Client: The target is a BadF/BadG/BcrA/BcrD ATPase family protein from Bacillaceae: MIAHAALLKGEDGILTISGTGSISVGINKDLQCACGGWGHILGDEGSGYWIALQAFIQMCREDDYGLPVSPLSKEILEKLHYYNIPEIKKFVYSASKGEIASFVPIVVDQASKGNELAQIILIKAGEHLAQTTLSVYKKCHFHDNIKVAAKGSILTNIPLVRDTFVKTIKKYKPDTTFILKDTSSTLGCYYLALKSMNKES

The starting binder is a nanobody: EVQLLESGGGLVQPGGSLRLSCAASGRTLSEAYMAWFRQAPGKERELVSEIYSGGFKNYADSVKGRFTISRDNSKNTLYLQMNSLKPEDTAVYYCNALGLEDSSAHTYWGQGTLVTVSS

Predicted structure:
């Protein structure tokens, strides 16, 4: 609510946040809606946690199918100081959401080097965030000419995620105006981030 | 201020080839998301092919294997190589680009270039 008001200056619209977790919130006059925000077990599609988790899941598939260890998997193993893929299980099942999400920079770096699997993970993250935003559009009964604000490092700092997010929404809602601020100092954003993305209570 | 100008359309026989170009002006669009769309008479505009920042490319199923998207950053130009053309490819082809400006995302469209594949 506070982050929505700060970025949209109290106007109607949708705020989509992606950091460690993800959520979309809409205000249409007296109607307030949220989609996503179910946490890493039930949701968080397109979040930093989700992106990193897709990379770990792909590592498991490589091992199950007897495939060579990919460059993406090698970089993850090196960061963990592990020798082989089966070792990741003890990390993943004991790590916090934030520790898992800390692997996003490896996925981003691999995508920048042309790794197609990493690129697909990031594109799908953007699609998921857009679909969650479009769900708020429907749930809140928005008309044309709405504003969509984007917040969080995943959505604002990763071009593949951001561009996919925008173009996917524009496909169905071409009159959408986007606000892509760097708002790390916005007080409302800290409140929503503490509540939805990092559950360390 | 950003302008996209398509060229390379024309009349071609089935099985023929054309190369479309989209020259951008007013701003450098290297690393930008860019795409080709088309609109046949009486139909809605549809995505044909796209290229993301970092070079990832995607194609509609109907053109996969026949069309190739590419970009020359030094010329600020997007291309679509169209091979094995079919009458069903007849449409106005549009260039599309996504730009960022002052924390806002903007989309740009060209005026289109007509491709006719005569049976």
């Amino acid at each position: 609510m506070i982050a929505h008001a700060a970025l949209l200056k109290g106007e109607d619209g949708i705020l989509t946040i992606s950091g460690t977790g993800s959520i979309s919130v809409g205000i249409n006059k007296d109607l307030q809606c949220a989609c996503g925000g179910w946490g890493h077990i039930l949701g968080d599609e397109g979040s930093g946690y989700w992106i990193a988790l897709q990379a770990f899941i792909q590592m498991c598939r490589e091992d199950d199918y007897g495939l060579p260890v990919s460059p993406l998997s090698k970089e993850i193993l090196e960061k963990l100081h592990y020798y082989n893929i089966p070792e990741i299980k003890k990390f993943v099942y004991s790590a916090s959401k934030g520790e898992i999400a800390s692997f996003v920079p490896i996925v981003v770096d691999q995508a920048s080097k042309g790794n197609e699997l990493a690129q697909i993970i990031l594109i799908k993250a953007g699609e998921h965030l857009a679909q969650t935003t479009l769900s708020v559009y429907k749930k809140c009964h928005f008309h044309d000419n709405i504003k969509v604000a984007a917040k969080g490092s995943i959505l604002t700092n990763i071009p593949l995620v951001r561009d996919t997010f925008v173009k996917t929404i524009k496909k169905y809602k071409p009159d959408t105006t986007f606000i892509l601020k760097d708002t790390s100092s916005t007080l409302g954003c800290y409140y929503l981030a503490l509540k939805s993305m990092n559950k360390e209570s | 201020e950003v302008q996209l100008l398509e060229s390379g359309g024309g009349l071609v026989q089935p099985g023929g080839s054309l190369r479309l170009s989209c020259a951008a002006s007013g701003r450098t669009l290297s690393e930008a998301y860019m795409a080709w769309f088309r609109q046949a008479p009486g139909k809605e505009r549809e995505l044909v092919s796209e290229i993301y920042s970092g070079g990832f490319k995607n194609y509609a199923d109907s053109v996969k294997g026949r069309f190739t998207i590419s970009r020359d950053n030094s010329k600020n130009t997007l291309y679509l190589q169209m091979n094995s053309l079919k009458p069903e490819d007849t449409a106005v082809y549009y260039c599309n680009a996504l730009g960022l400006e002052d924390s806002s995302a903007h989309t740009y469209w060209g005026q289109g270039t007509l491709v006719t594949v005569s049976s």

Where does it sit?

Consultant: Against several helices and a neighbouring strand. All structures and binding effects here are computed predictions, not laboratory measurements. Numbering is sequential along each chain, not by an antibody scheme. Each candidate is compared with the template, the best design so far.

Client: Binder S104, in CDR3, grazes target F178. Does S104G make a weaker binder?

Consultant: Yes, a weaker one is predicted. Glycine still grazes F178, but binder S103 loses its backbone hydrogen bond to target L180 and its contact with K181. Added flexibility may loosen the loop.

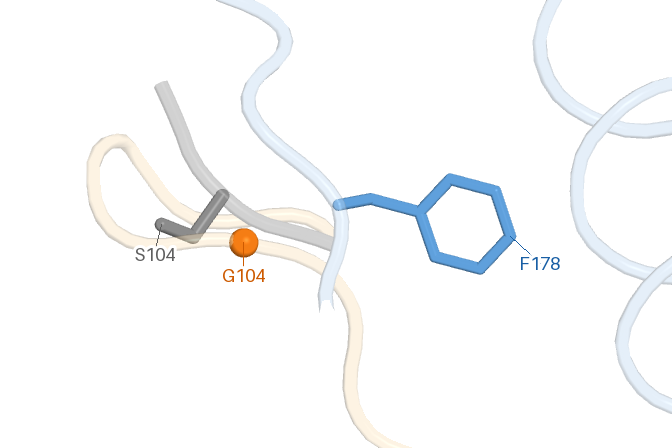
S104G beside target F178, with the old side chain gray, the new orange and target residues blue. Only one of the repeated predictions is pictured each time, with dashes for its possible hydrogen bonds; only those that persist from model to model count as bonds in the text.

Client: In CDR2, S53 brushes target P159, L160 and D163, G54 brushes Q119, and F56 lies against E116, Q119, I120 and I123. Would S53P+G54F+F56Y bind weaker or stronger?

Consultant: Much stronger, by prediction, so it becomes the template. P53 presses where serine only brushed, and Y56 keeps the same partners. F54 meets target A111, S112 and L160, with a backbone hydrogen bond to Q119. Binder Y33 and A105 gain backbone hydrogen bonds to target D163 and F178, respectively. Filling empty space probably helps, though this candidate isolates no swap.

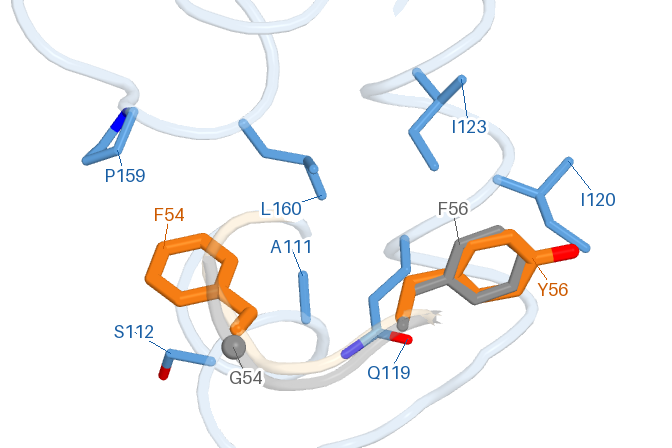
G54F and F56Y amid target A111, S112, Q119, I123 and L160.

Client: Binder E50 forms a salt bridge with target K167. Does E50D enhance affinity?

Consultant: No, predicted affinity is greatly diminished, and no reliable pose emerges. Aspartate keeps the charge but may be too short to reach.

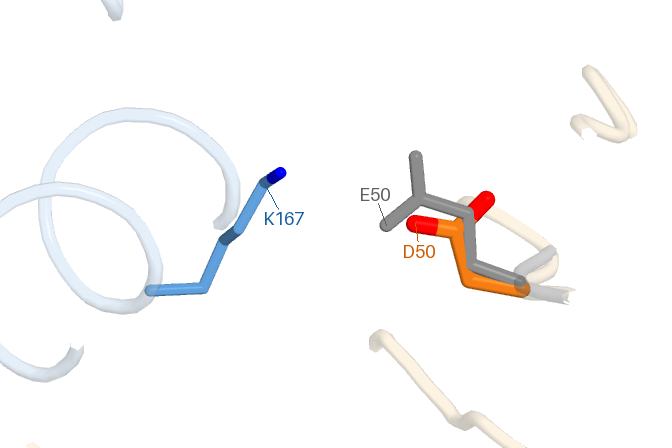
E50D overlaid on the template's pose near target K167.

Client: Binder S103 pairs its backbone with target L180 and touches K181. Does S103L improve binding, or is it a liability?

Consultant: It's a serious predicted liability. Both contacts persist, so they don't explain the drop.

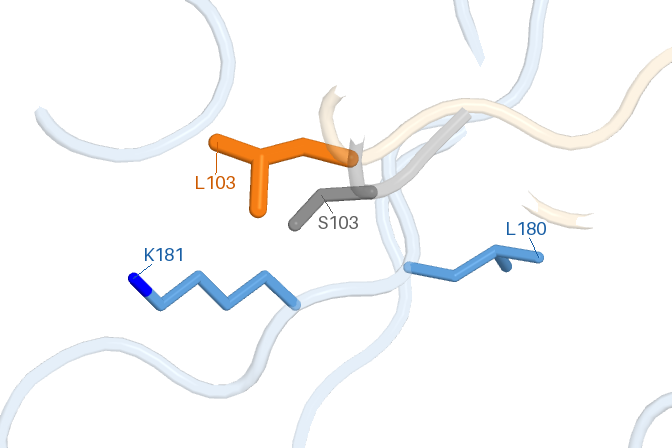
S103L beside target L180 and K181.

Client: N58, in CDR2, has no steady target contact. How does binding shift, if at all, with N58R?

Consultant: Modelled binding shifts upward, and the swap joins the template. R58 forms a salt bridge with target E127, which presumably outweighs the like charge of nearby K167. The hydrogen bond to target F178's backbone passes from binder A105 to S104.

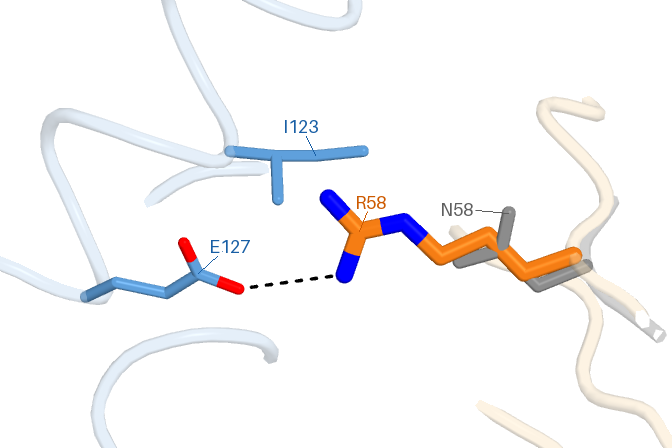
N58R near target I123 and E127.

Client: Binder P53 rests on target P159, L160 and D163, Y56 lies along the I120 helix, and S104 bonds to F178. Does P53I+Y56R+S104N weaken binding?

Consultant: Yes, it's predicted to be far weaker, with no trustworthy pose. Losing the tyrosine ring could matter, but the swaps can't be separated.

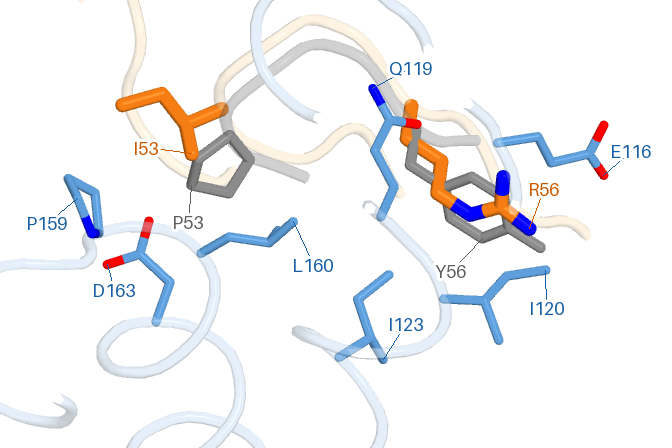
P53I and Y56R among target Q119, I120, I123, P159 and L160.

Client: Binder E31 skims target D163, E50 pairs with K167, and L100 leans on R162. Would E31K+E50D+L100A bind weaker or stronger?

Consultant: Much weaker is the expectation, and its placement is uncertain. E50D is harmful alone and may suffice to explain this.

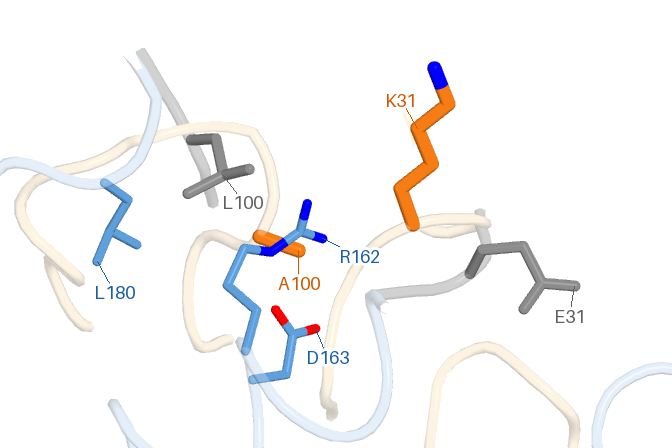
E31K and L100A overlaid on the template's pose near target R162, D163 and L180.

Client: Binder Y52 contacts target I123, L160 and T164 and hydrogen-bonds to K167, L100 touches R162, and S103 meets L180 and K181. Does Y52F+L100W+S103G enhance affinity?

Consultant: Yes, computed affinity is enhanced, making this the template. F52 keeps the packing without the hydrogen bond. W100 spans target R162, V166 and L180 and hydrogen-bonds to D163, while G103 retains only the L180 backbone bond. Binder S104 loses its F178 bond, and T107 eases off target K170. Tryptophan's broad ring may drive the gain, but it isn't tried alone.

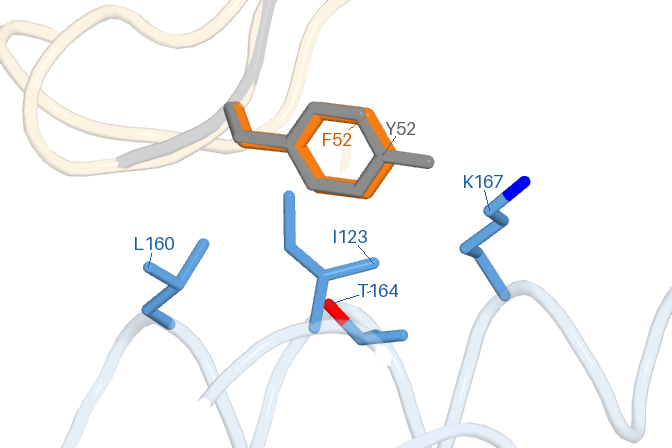
Y52F against target I123, L160, T164 and K167.

Client: Binder F52 has that packing, F54 nestles among target V108, A111, S112, Q119 and L160, and S104 grazes F178 and I179. Is F52L+F54Y+S104I an improvement or a liability?

Consultant: Neither; it's predicted to be neutral, so the template stays. L52 keeps only target L160, Y54 holds most of phenylalanine's contacts, and I104 grazes F178. Retaining a ring at 54 may cushion the lost packing.

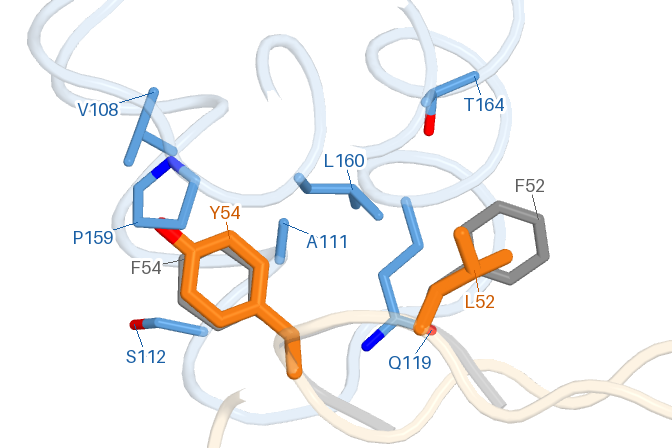
F52L and F54Y among target V108, A111, S112, L160 and T164.

Client: Binder P53 sits against target P159, L160 and D163. How does binding shift with the reversion P53S?

Consultant: It doesn't shift appreciably in the prediction, and proline stays. Serine merely brushes P159 and L160, and binder Y33 loses its D163 bond, so proline's packing seems dispensable here.

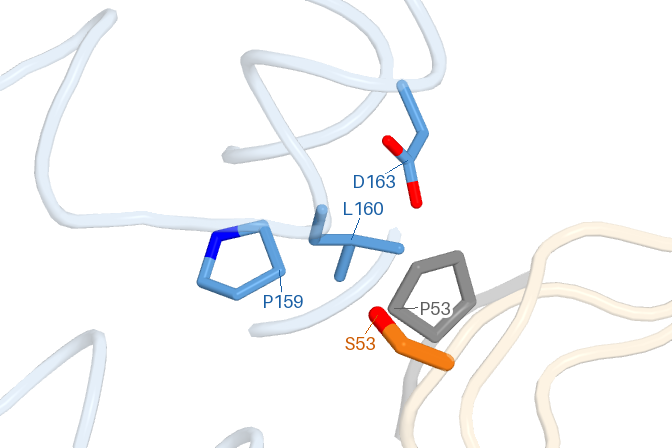
P53S beside target P159, L160 and D163.

Client: Binder F54 covers the patch around target A111 and makes a backbone hydrogen bond to Q119. Does F54I make a weaker binder?

Consultant: Yes, weaker as modelled. Isoleucine touches Q119 and L160 but loses V108, A111, S112 and the hydrogen bond. A short, branched side chain apparently lacks the ring's reach.

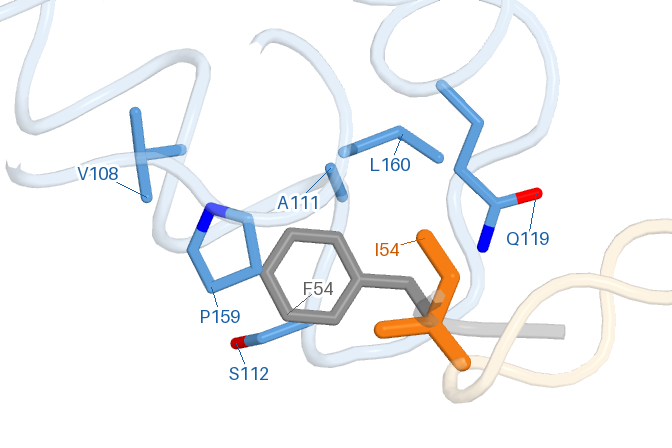
F54I amid target V108, A111, S112, Q119 and L160.

Client: Binder T107 only just reaches target K170. Would T107D bind weaker or stronger?

Consultant: Probably neither; the predictions are roughly equal, so threonine stays. D107 forms salt bridges with target K167 and K170, but binder E50 loses its own to K167. Gain and loss may cancel.

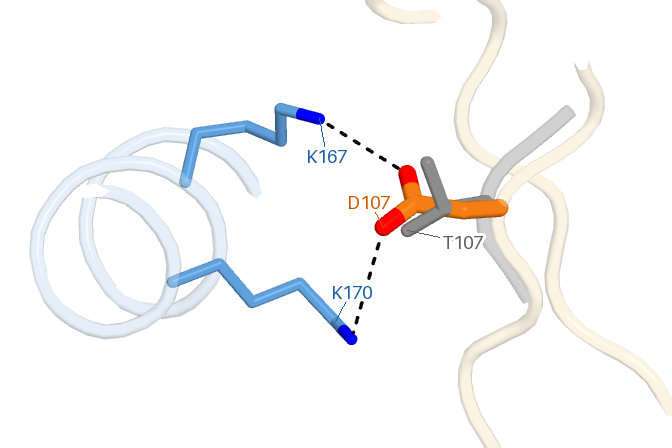
T107D near target K167 and K170.

Client: Back to binder F54, between target V108, A111, S112, Q119 and L160. Does F54Q enhance affinity?

Consultant: No, expected affinity is diminished. Glutamine keeps the Q119 backbone bond but rests only on S112, suggesting that the ring's nonpolar surface matters.

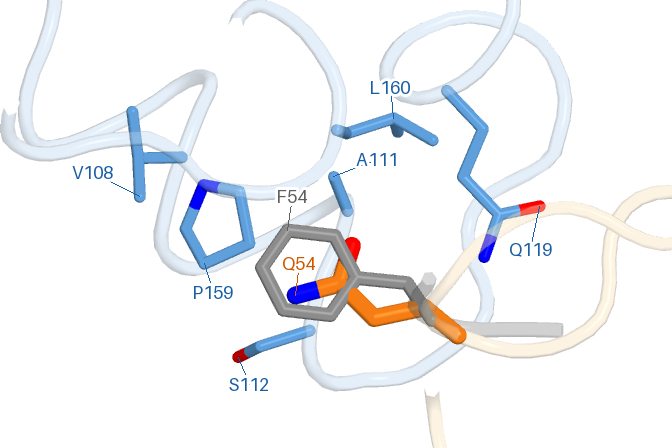
F54Q among target V108, A111, S112, Q119 and L160.

Client: Binder P53 and L98 both touch target D163, L98 also meets V166, and Y56 lines the I120 helix. Does P53E+Y56H+L98D improve binding, or is it a liability?

Consultant: It's a major liability by computation, leaving no dependable pose. The new acids may repel D163, though no single swap can be blamed.

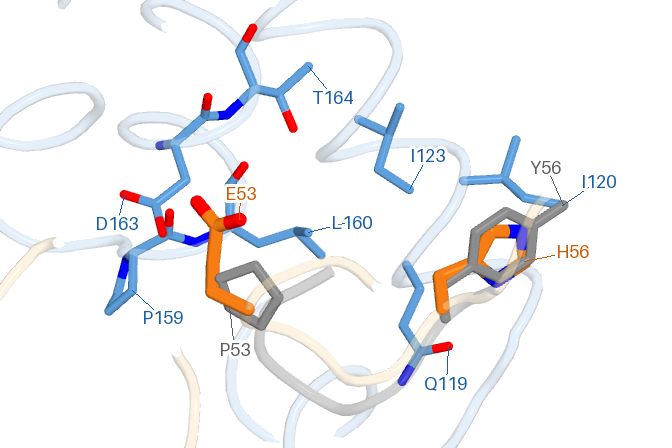
P53E and Y56H overlaid on the template's pose near target I120, I123, L160 and D163.

Client: Binder Y33 contacts target D163 and K167, F52 sits between I123 and K167, and A105 touches V166 and pairs with F178's backbone. How does binding shift with Y33K+F52M+A105N?

Consultant: Predicted binding shifts sharply downward, without a convincing pose. Replacing a ring with lysine beside target K167 is one possible cause among these swaps.

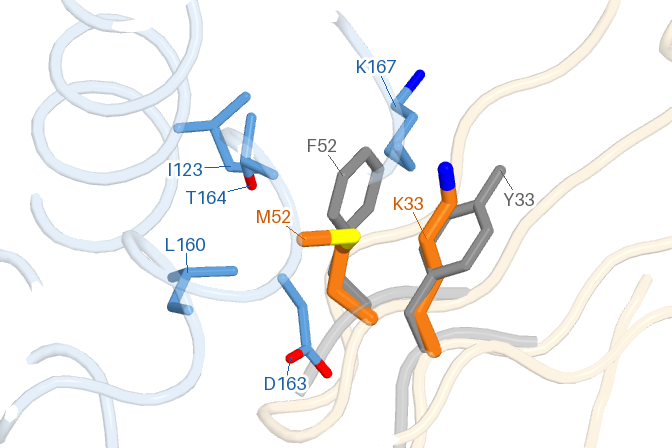
Y33K and F52M overlaid on the template's pose near target I123, D163 and K167.

Client: Binder E50 still pairs with target K167. Does E50W weaken binding?

Consultant: Yes, severely, according to the prediction, and the pose is unresolved. Tryptophan removes the charge and may crowd the site.

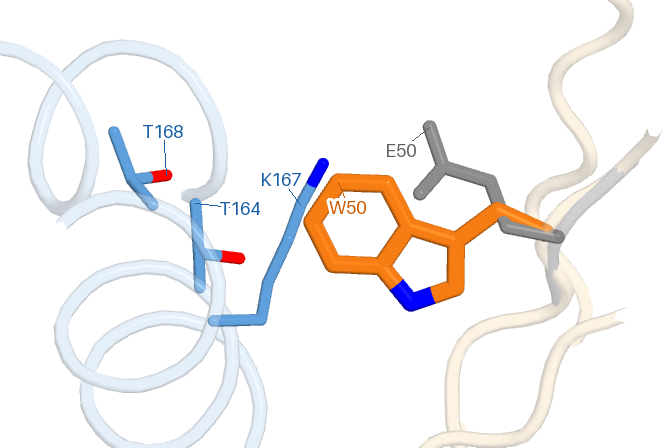
E50W overlaid on the template's pose near target T164, K167 and T168.

Client: Which design comes out best?

Consultant: The one carrying Y52F+S53P+G54F+F56Y+N58R+L100W+S103G, with a confidently modelled interface and far better predicted binding than the start: EVQLLESGGGLVQPGGSLRLSCAASGRTLSEAYMAWFRQAPGKERELVSEIFPFGYKRYADSVKGRFTISRDNSKNTLYLQMNSLKPEDTAVYYCNALGWEDGSAHTYWGQGTLVTVSS

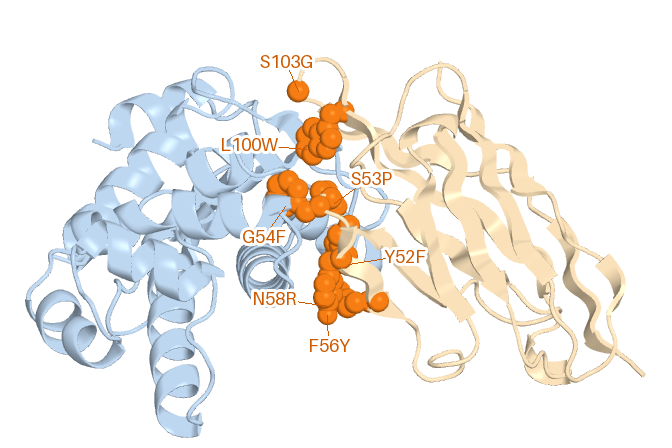
The final complex, with the target pale blue, the binder pale orange and side chains differing from the start as orange spheres.

Client: What does this target want from a binder?

Consultant: The predictions favor an aromatic ring at binder position 54 against target A111, S112 and L160, glutamate at 50 for K167, and arginine at 58 for E127. With less direct support, they favor rings at 33, 56 and 100, and hydrophobic side chains at 52 and 98, over the helices. Small residues at 103 and 105 suit backbone pairing with target L180 and F178, while 53 accepts proline or serine.

They disfavor aspartate or tryptophan at 50, isoleucine or glutamine at 54, leucine at 103, glycine at 104 and, tentatively, acids facing target D163. An extra salt bridge may bring nothing if it displaces an existing one.